The target is an HTH MarR-type domain-containing protein from Actinomycetes, possibly a single domain of it: MAVPTVRDVDPLALERQVCFALVTTNRAVLAVYRPLLEPLGLTHPQYLVMLALWDHRKAADADQFPLSVKQIATALQIDSATLSPMLKRLEAQGLITRAKNPADERTTDVMLTQRGIALRERALEIPPAVVERLGVELAELENLHRVLNRINAAAVTAGALQS

The starting binder is a nanobody of 120 residues: QVQLQESGGGLVQPGGSLRLSCTASESFSNIASMGWYRQISGKERELVARIRPEDGYTDYSDSVKGRFTITRDNTKNTVYLQMNSLKRGDTAVYYCNAHVIEPLSFTDIWGQGTQVTVSS

A model of the two together, with the target as the first chain:
Amino acid sequence: MAVPTVRDVDPLALERQVCFALVTTNRAVLAVYRPLLEPLGLTHPQYLVMLALWDHRKAADADQFPLSVKQIATALQIDSATLSPMLKRLEAQGLITRAKNPADERTTDVMLTQRGIALRERALEIPPAVVERLGVELAELENLHRVLNRINAAAVTAGALQS
Amino acid sequence: QVQLQESGGGLVQPGGSLRLSCTASESFSNIASMGWYRQISGKERELVARIRPEDGYTDYSDSVKGRFTITRDNTKNTVYLQMNSLKRGDTAVYYCNAHVIEPLSFTDIWGQGTQVTVSS
């Protein structure tokens, strides 16, 4: 077995390049979404809120059972203070309703409106349009998604996103 | 991955009572709701009762309202279904369900099912 050489890797340089790649790729991909989301009246963060609500509704009976603001924030890995202004704008657009829970006024329940439910049909065109514009093979995107999910899970296990 | 451990069930006479329990392998902090569905032979699975662990918000099917009560114990990661005034029509396999909040998704997790038989 050959003796390995460790001096060929600069850990600070490698770590910075990965962090830089993540930040710049996120900005570029979000820029691809923007013109596709504008006709729907959504910013990308609002689109993520809608995705969470549509995903919840697909569960066997969830369209009659509300999510709380805290539960949506948990699903999106953001705090409730960041989420609240997004929900206010979505409510003003008639896509959701917000109501205090009668049994616990500290809890705000969020429901899709009929307009919010119907918007999903128009949104179905967005993922394929993004993939077409990026021109990246589906297998490559699937692998990237797997790696990103693993890194995210590891960071959360290590205590990230606790604030 | 959240796993569910069910217990309870069995044979009981009409008018009797049973208590089901379901324990999640993880803290309730990532669980949007837990509860029971049942499958009566020859029919589709239907909601019985569910509870939001965060605040105790509950939902019951009309057929069990006033007879069944769902409760939770967040310290034991457990929900309970108290089934009173049981009728022959309550005979079914009862499945615990957890609607789990995962990063960027929601996932339904199901228990193995518990037979409840109401027979004279």

Each chain is numbered sequentially, without an antibody numbering scheme. All structures and changes in binding described here are predictions, not measurements.

The site spans target helices and neighbouring loops and strands. The binder's CDR3 loop lies against the helical stretches around target Ala52 and Ala75. CDR1 and CDR2 gather around target Phe65 and Gln71, with CDR2 extending to target Asn101 and Asp109.

## Trial 1: Ser29 and Pro103

Changing Ser29 to Arg and Pro103 to Leu strengthens the modelled interaction, and both edits are carried forward. Position 29 in CDR1 makes no lasting target contact with either side chain, while position 103 in CDR3 stays against target Gln77. Binder Asp55 switches its hydrogen bond from target Asn101 to Thr107. Replacing proline may let CDR3 settle differently, but neither edit can be credited alone.

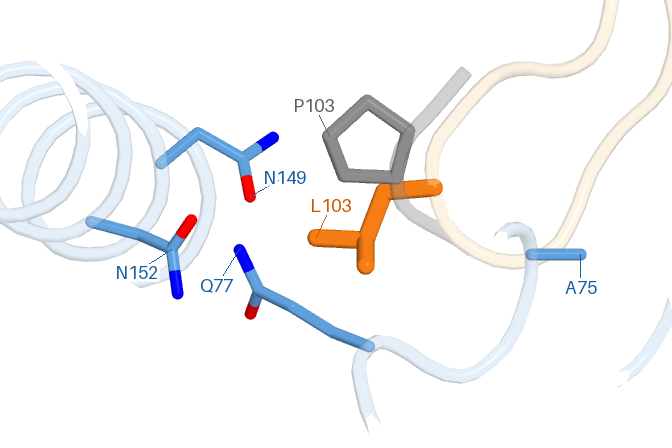
Pro103 to Leu, with the old side chain gray, the new one orange, and target Ala75, Gln77, Asn149 and Asn152 blue. In every panel, a dashed line is a polar contact in that particular model; some don't hold up in repeat predictions, and the text doesn't count them.

## Trial 2: Phe106

With Phe106 to Lys, the modelled interaction becomes much weaker. In the running best, this CDR3 residue rests against target Ala52, Asp55, His56 and Leu67. The variant cannot be placed reliably, plausibly because a flexible, charged chain is a poor substitute for a ring in this partly nonpolar patch.

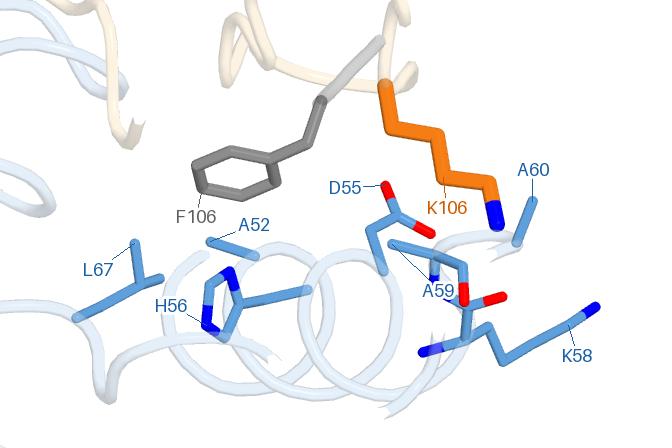
Phe106 to Lys beside target Ala52, Asp55, His56 and Leu67.

## Trial 3: Leu103 and Ser105

Leu103 to Pro, paired with Ser105 to Lys, greatly weakens the modelled interaction. Position 103 still meets target Gln77, and position 105 still only grazes target Asp55, so the local contacts offer no explanation. Farther away, binder Arg50 leaves target Asp61 and binder Glu54 leaves target Lys70.

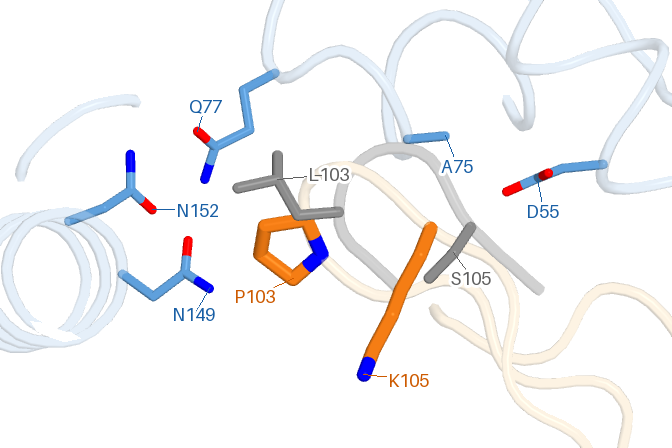
Leu103 to Pro and Ser105 to Lys near target Asp55, Ala75 and Gln77.

## Trial 4: Arg50

The modelled interaction gets weaker with Arg50 to Lys in CDR2. Both side chains touch target Asp61 and Phe65, but lysine trades a hydrogen bond to the Asp61 backbone for a salt bridge. Binder Tyr37 also bonds to that aspartate, while binder Leu104 loses target Ala52. The new polar contacts apparently fail to repay the rearrangement.

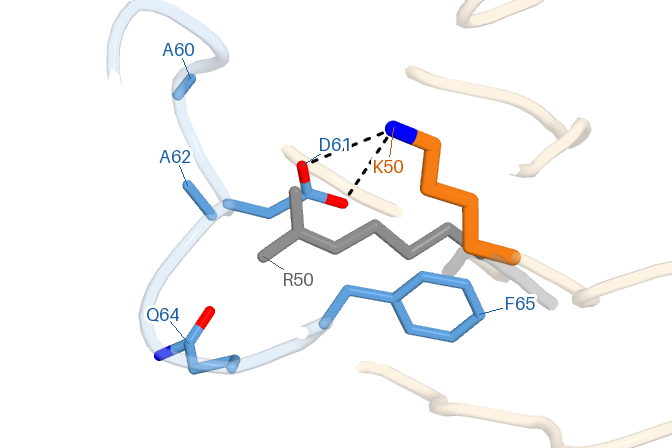
Arg50 to Lys beside target Asp61 and Phe65.

## Trial 5: His99 and Leu103

Together, His99 to Tyr and Leu103 to Ile leave the modelled interaction far weaker. Tyrosine keeps the hydrogen bond to target His56 and reaches Ala60 and Gln64, while isoleucine stays on target Gln77. However, binder Ala32 loses its backbone hydrogen bond to target Gln71. The larger ring may displace neighbouring loops, though the two edits cannot be separated.

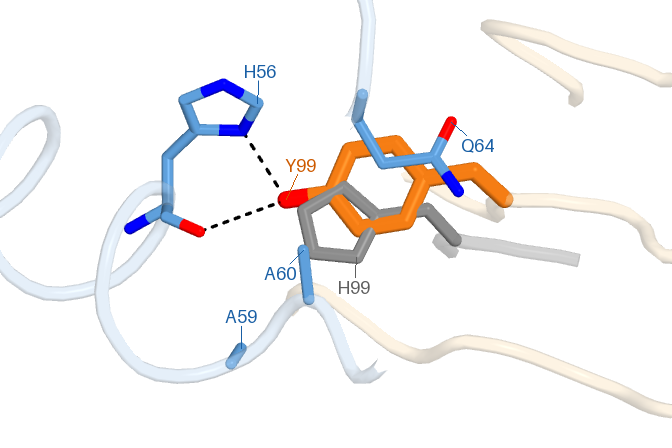
His99 to Tyr among target His56, Ala60 and Gln64.

## Trial 6: Phe106

Phe106 to Pro makes the modelled interaction much weaker. Proline touches only target Asp55, giving up Ala52, His56 and Leu67, and the backbone hydrogen bond to target Asp55 disappears. Proline lacks a backbone NH to donate, but the lysine result suggests that losing the aromatic ring also matters.

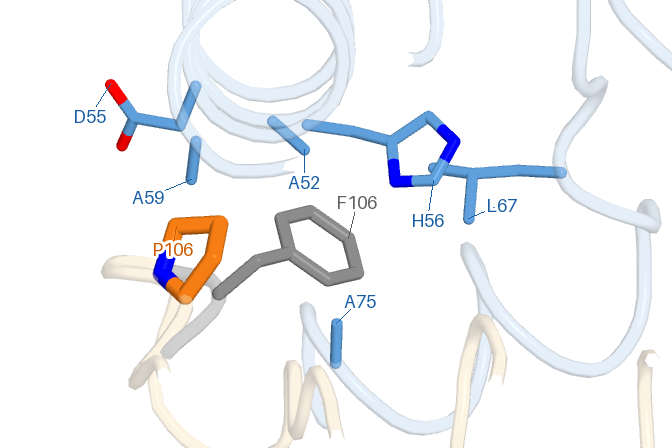
Phe106 to Pro near target Ala52, Asp55, His56 and Leu67.

## Trial 7: Asp55

A large weakening of the modelled interaction follows binder Asp55 to Ser. This CDR2 aspartate touches target Asp104 and hydrogen-bonds to Thr107, despite lying near the like-charged target Asp109. Serine removes that repulsion, yet no dependable binding arrangement emerges. It may be too small to maintain the contacts.

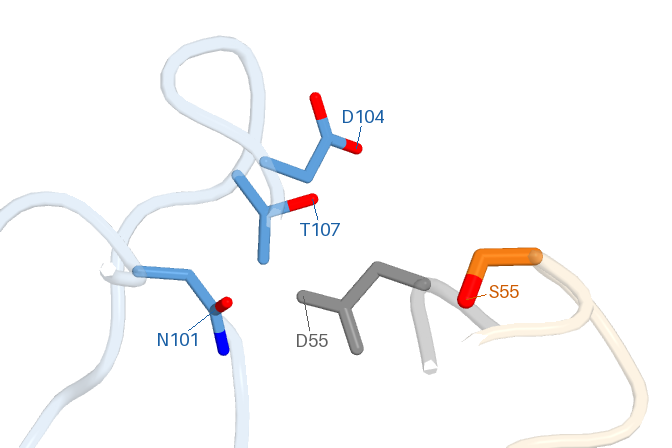
Binder Asp55 to Ser beside target Asn101, Asp104 and Thr107.

## Trial 8: Leu104

After Leu104 to Phe in CDR3, the modelled interaction is far weaker. The backbone hydrogen bond with target Ala75 survives, but packing against target Leu48, Leu51 and Ala52 is lost. Both side chains are hydrophobic, so shape is the likely cause: branched leucine seems to fit where a broad, flat ring does not.

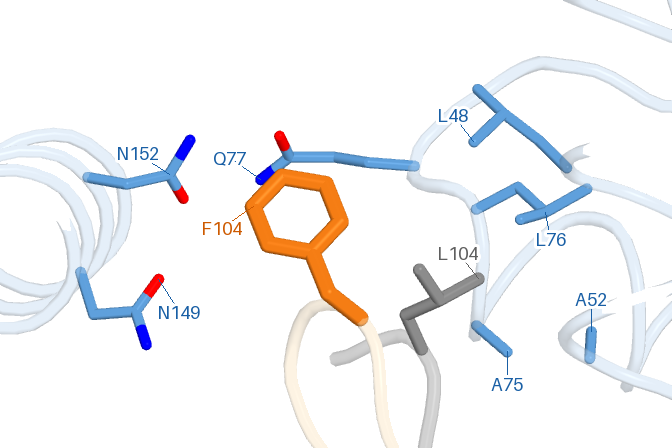
Leu104 to Phe among target Leu48, Ala52, Ala75 and Leu76.

## Trial 9: Asp55 and Tyr57

Combining binder Asp55 to Thr with Tyr57 to Glu weakens the modelled interaction. Threonine still touches target Thr107 but no longer hydrogen-bonds to it. Glutamate gains a hydrogen bond to target Asn101 while giving up Pro66, and binder Ala32 and Arg52 lose contacts with target Gln71. Either edit could be responsible.

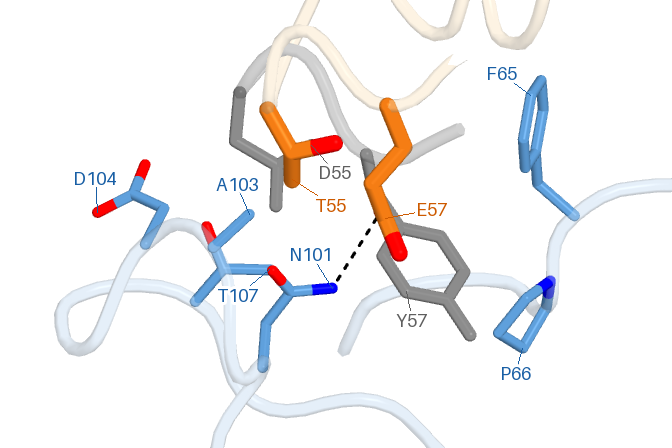
Tyr57 to Glu and Asp55 to Thr near target Phe65, Pro66, Asn101 and Thr107.

## Trial 10: Ser33

With Ser33 to Tyr in CDR1, the modelled interaction grows stronger, giving a new running best. Tyrosine keeps the contact with target Phe65 and adds a hydrogen bond to the backbone of Pro66. Its ring probably supplies both packing surface and reach for the hydroxyl. The gain comes even though binder Arg50 lets go of target Asp61.

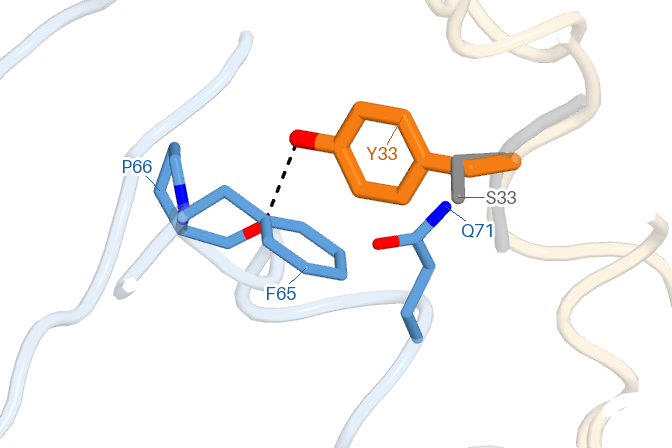
Ser33 to Tyr beside target Phe65, Pro66 and Gln71.

## Trial 11: Arg52 and Glu102

Arg52 to Phe with Glu102 to Leu sharply weakens the modelled interaction, leaving the binder's placement uncertain. In the running best, Arg52 lies against target Gln71 and forms a salt bridge with Asp109, whereas binder Glu102 merely brushes target Ala75. Losing the salt bridge is a plausible cause, although it is not tested alone.

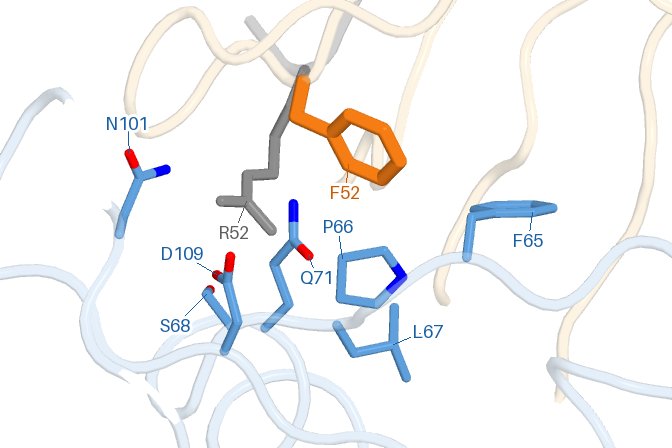
Arg52 to Phe, overlaid on the earlier design's pose, near target Phe65, Gln71 and Asp109.

## Trial 12: Tyr57 and His99

Tyr57 to Ile and His99 to Asp yield a much weaker modelled interaction, with no reliable placement. The edits remove one ring from target Pro66 and another from target His56 and Phe65. Aspartate might also be repelled by target Asp61, but each edit's share is unknown.

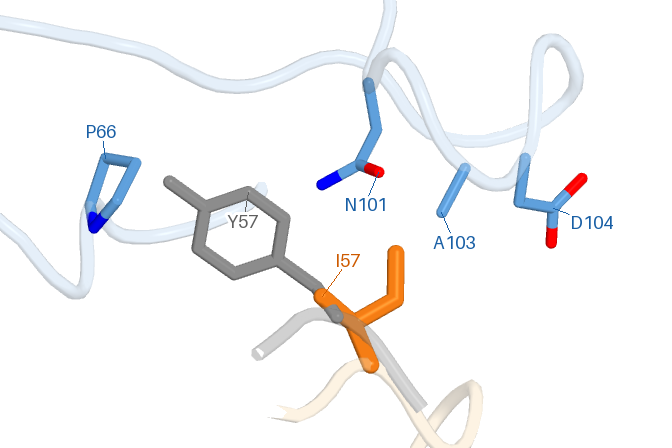
Tyr57 to Ile near target Pro66, Asn101, Ala103 and Asp104.

## Trial 13: His99

His99 to Arg makes the modelled interaction stronger and joins the running best. Arginine keeps the hydrogen bond to target His56 and adds another to its backbone. It leaves target Phe65 but reaches Lys58 and forms a salt bridge with Asp61. Its length, positive charge and several hydrogen-bond donors appear to suit this junction of helix and loop.

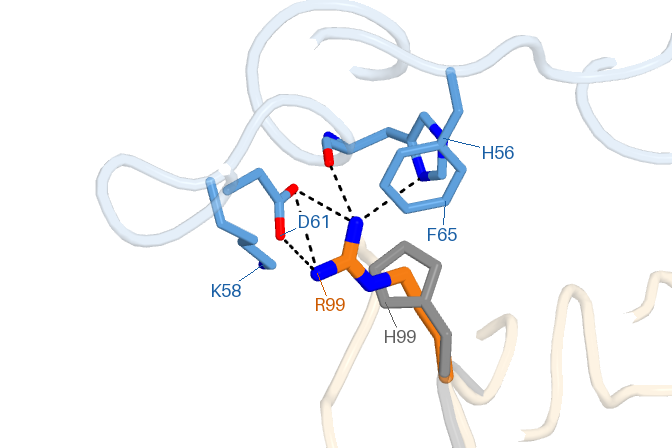
His99 to Arg among target His56, Lys58, Asp61 and Phe65.

## Trial 14: Ile101

Shortening Ile101 to Val in CDR3 greatly weakens the modelled interaction. Isoleucine spans target Gln71, Thr74 and Ala75 along one helix, whereas valine reaches only the latter two. Such a cost for one carbon suggests that close packing matters here.

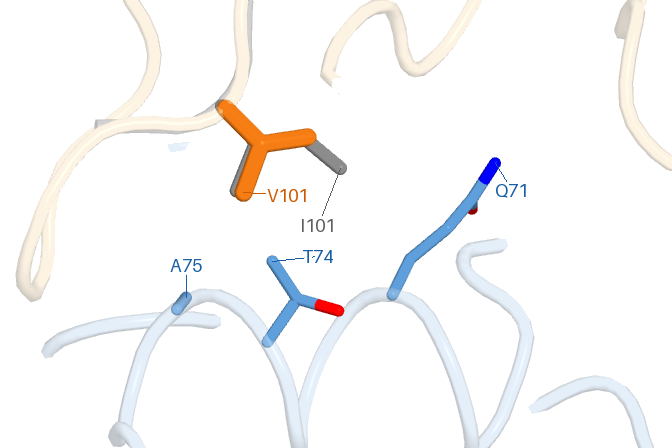
Ile101 to Val against target Gln71, Thr74 and Ala75.

## Trial 15: Tyr33 and Arg50

When Tyr33 to Trp accompanies Arg50 to Tyr, the modelled interaction ends up far weaker. Both new rings touch target Phe65, and tryptophan keeps the hydrogen bond to target Pro66 but loses contact with His56. Binder Arg99 also loses both hydrogen bonds to that histidine. Crowding is a possible explanation, though neither edit can be singled out.

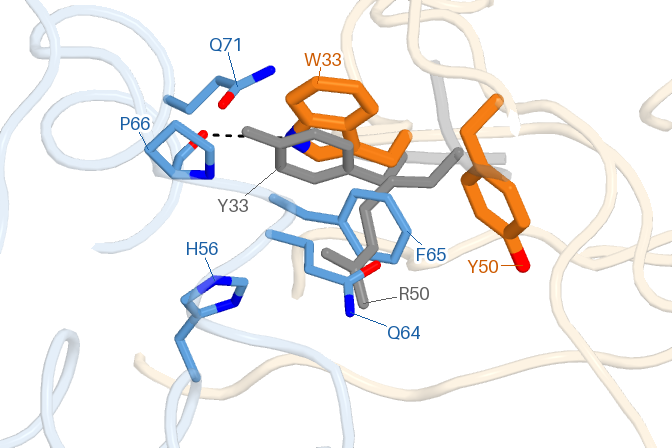
Tyr33 to Trp and Arg50 to Tyr near target His56, Phe65 and Pro66.

## The resulting design

The best design overall comes from trial 13 and carries Ser29 to Arg, Ser33 to Tyr, His99 to Arg and Pro103 to Leu. Its modelled interaction is much stronger than that of the starting binder.

Its sequence is: QVQLQESGGGLVQPGGSLRLSCTASESFRNIAYMGWYRQISGKERELVARIRPEDGYTDYSDSVKGRFTITRDNTKNTVYLQMNSLKRGDTAVYYCNARVIELLSFTDIWGQGTQVTVSS

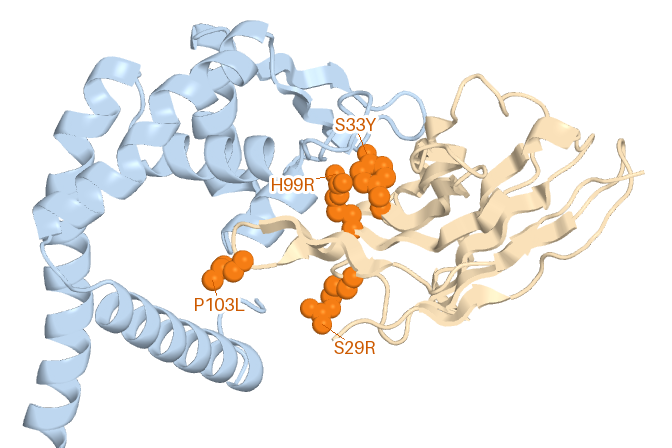
The whole final complex, with the target pale blue, the binder pale orange, and side chains that differ from the start as orange spheres.

## What the target wants

The predictions favor closely fitted hydrophobic side chains in CDR3: isoleucine at 101 along target Gln71 to Ala75, leucine at 104 against target Leu48, Leu51 and Leu76, and phenylalanine at 106 among target Ala52, His56 and Leu67. Around these, they favor side chains long enough to reach polar partners: tyrosine at 33 for the target Pro66 backbone, and arginine at 99 for target His56 and Asp61.

In CDR2, they support keeping binder Arg50 beside target Phe65 and binder Asp55 beside target Thr107. Support for binder Arg52 and Tyr57, as for Arg29 and Leu103, comes only from paired edits and is less certain.

The predictions argue against lysine or proline at 106, phenylalanine at 104 and serine at 55. Even conservative replacements, such as valine at 101 or lysine at 50, are expected to weaken binding.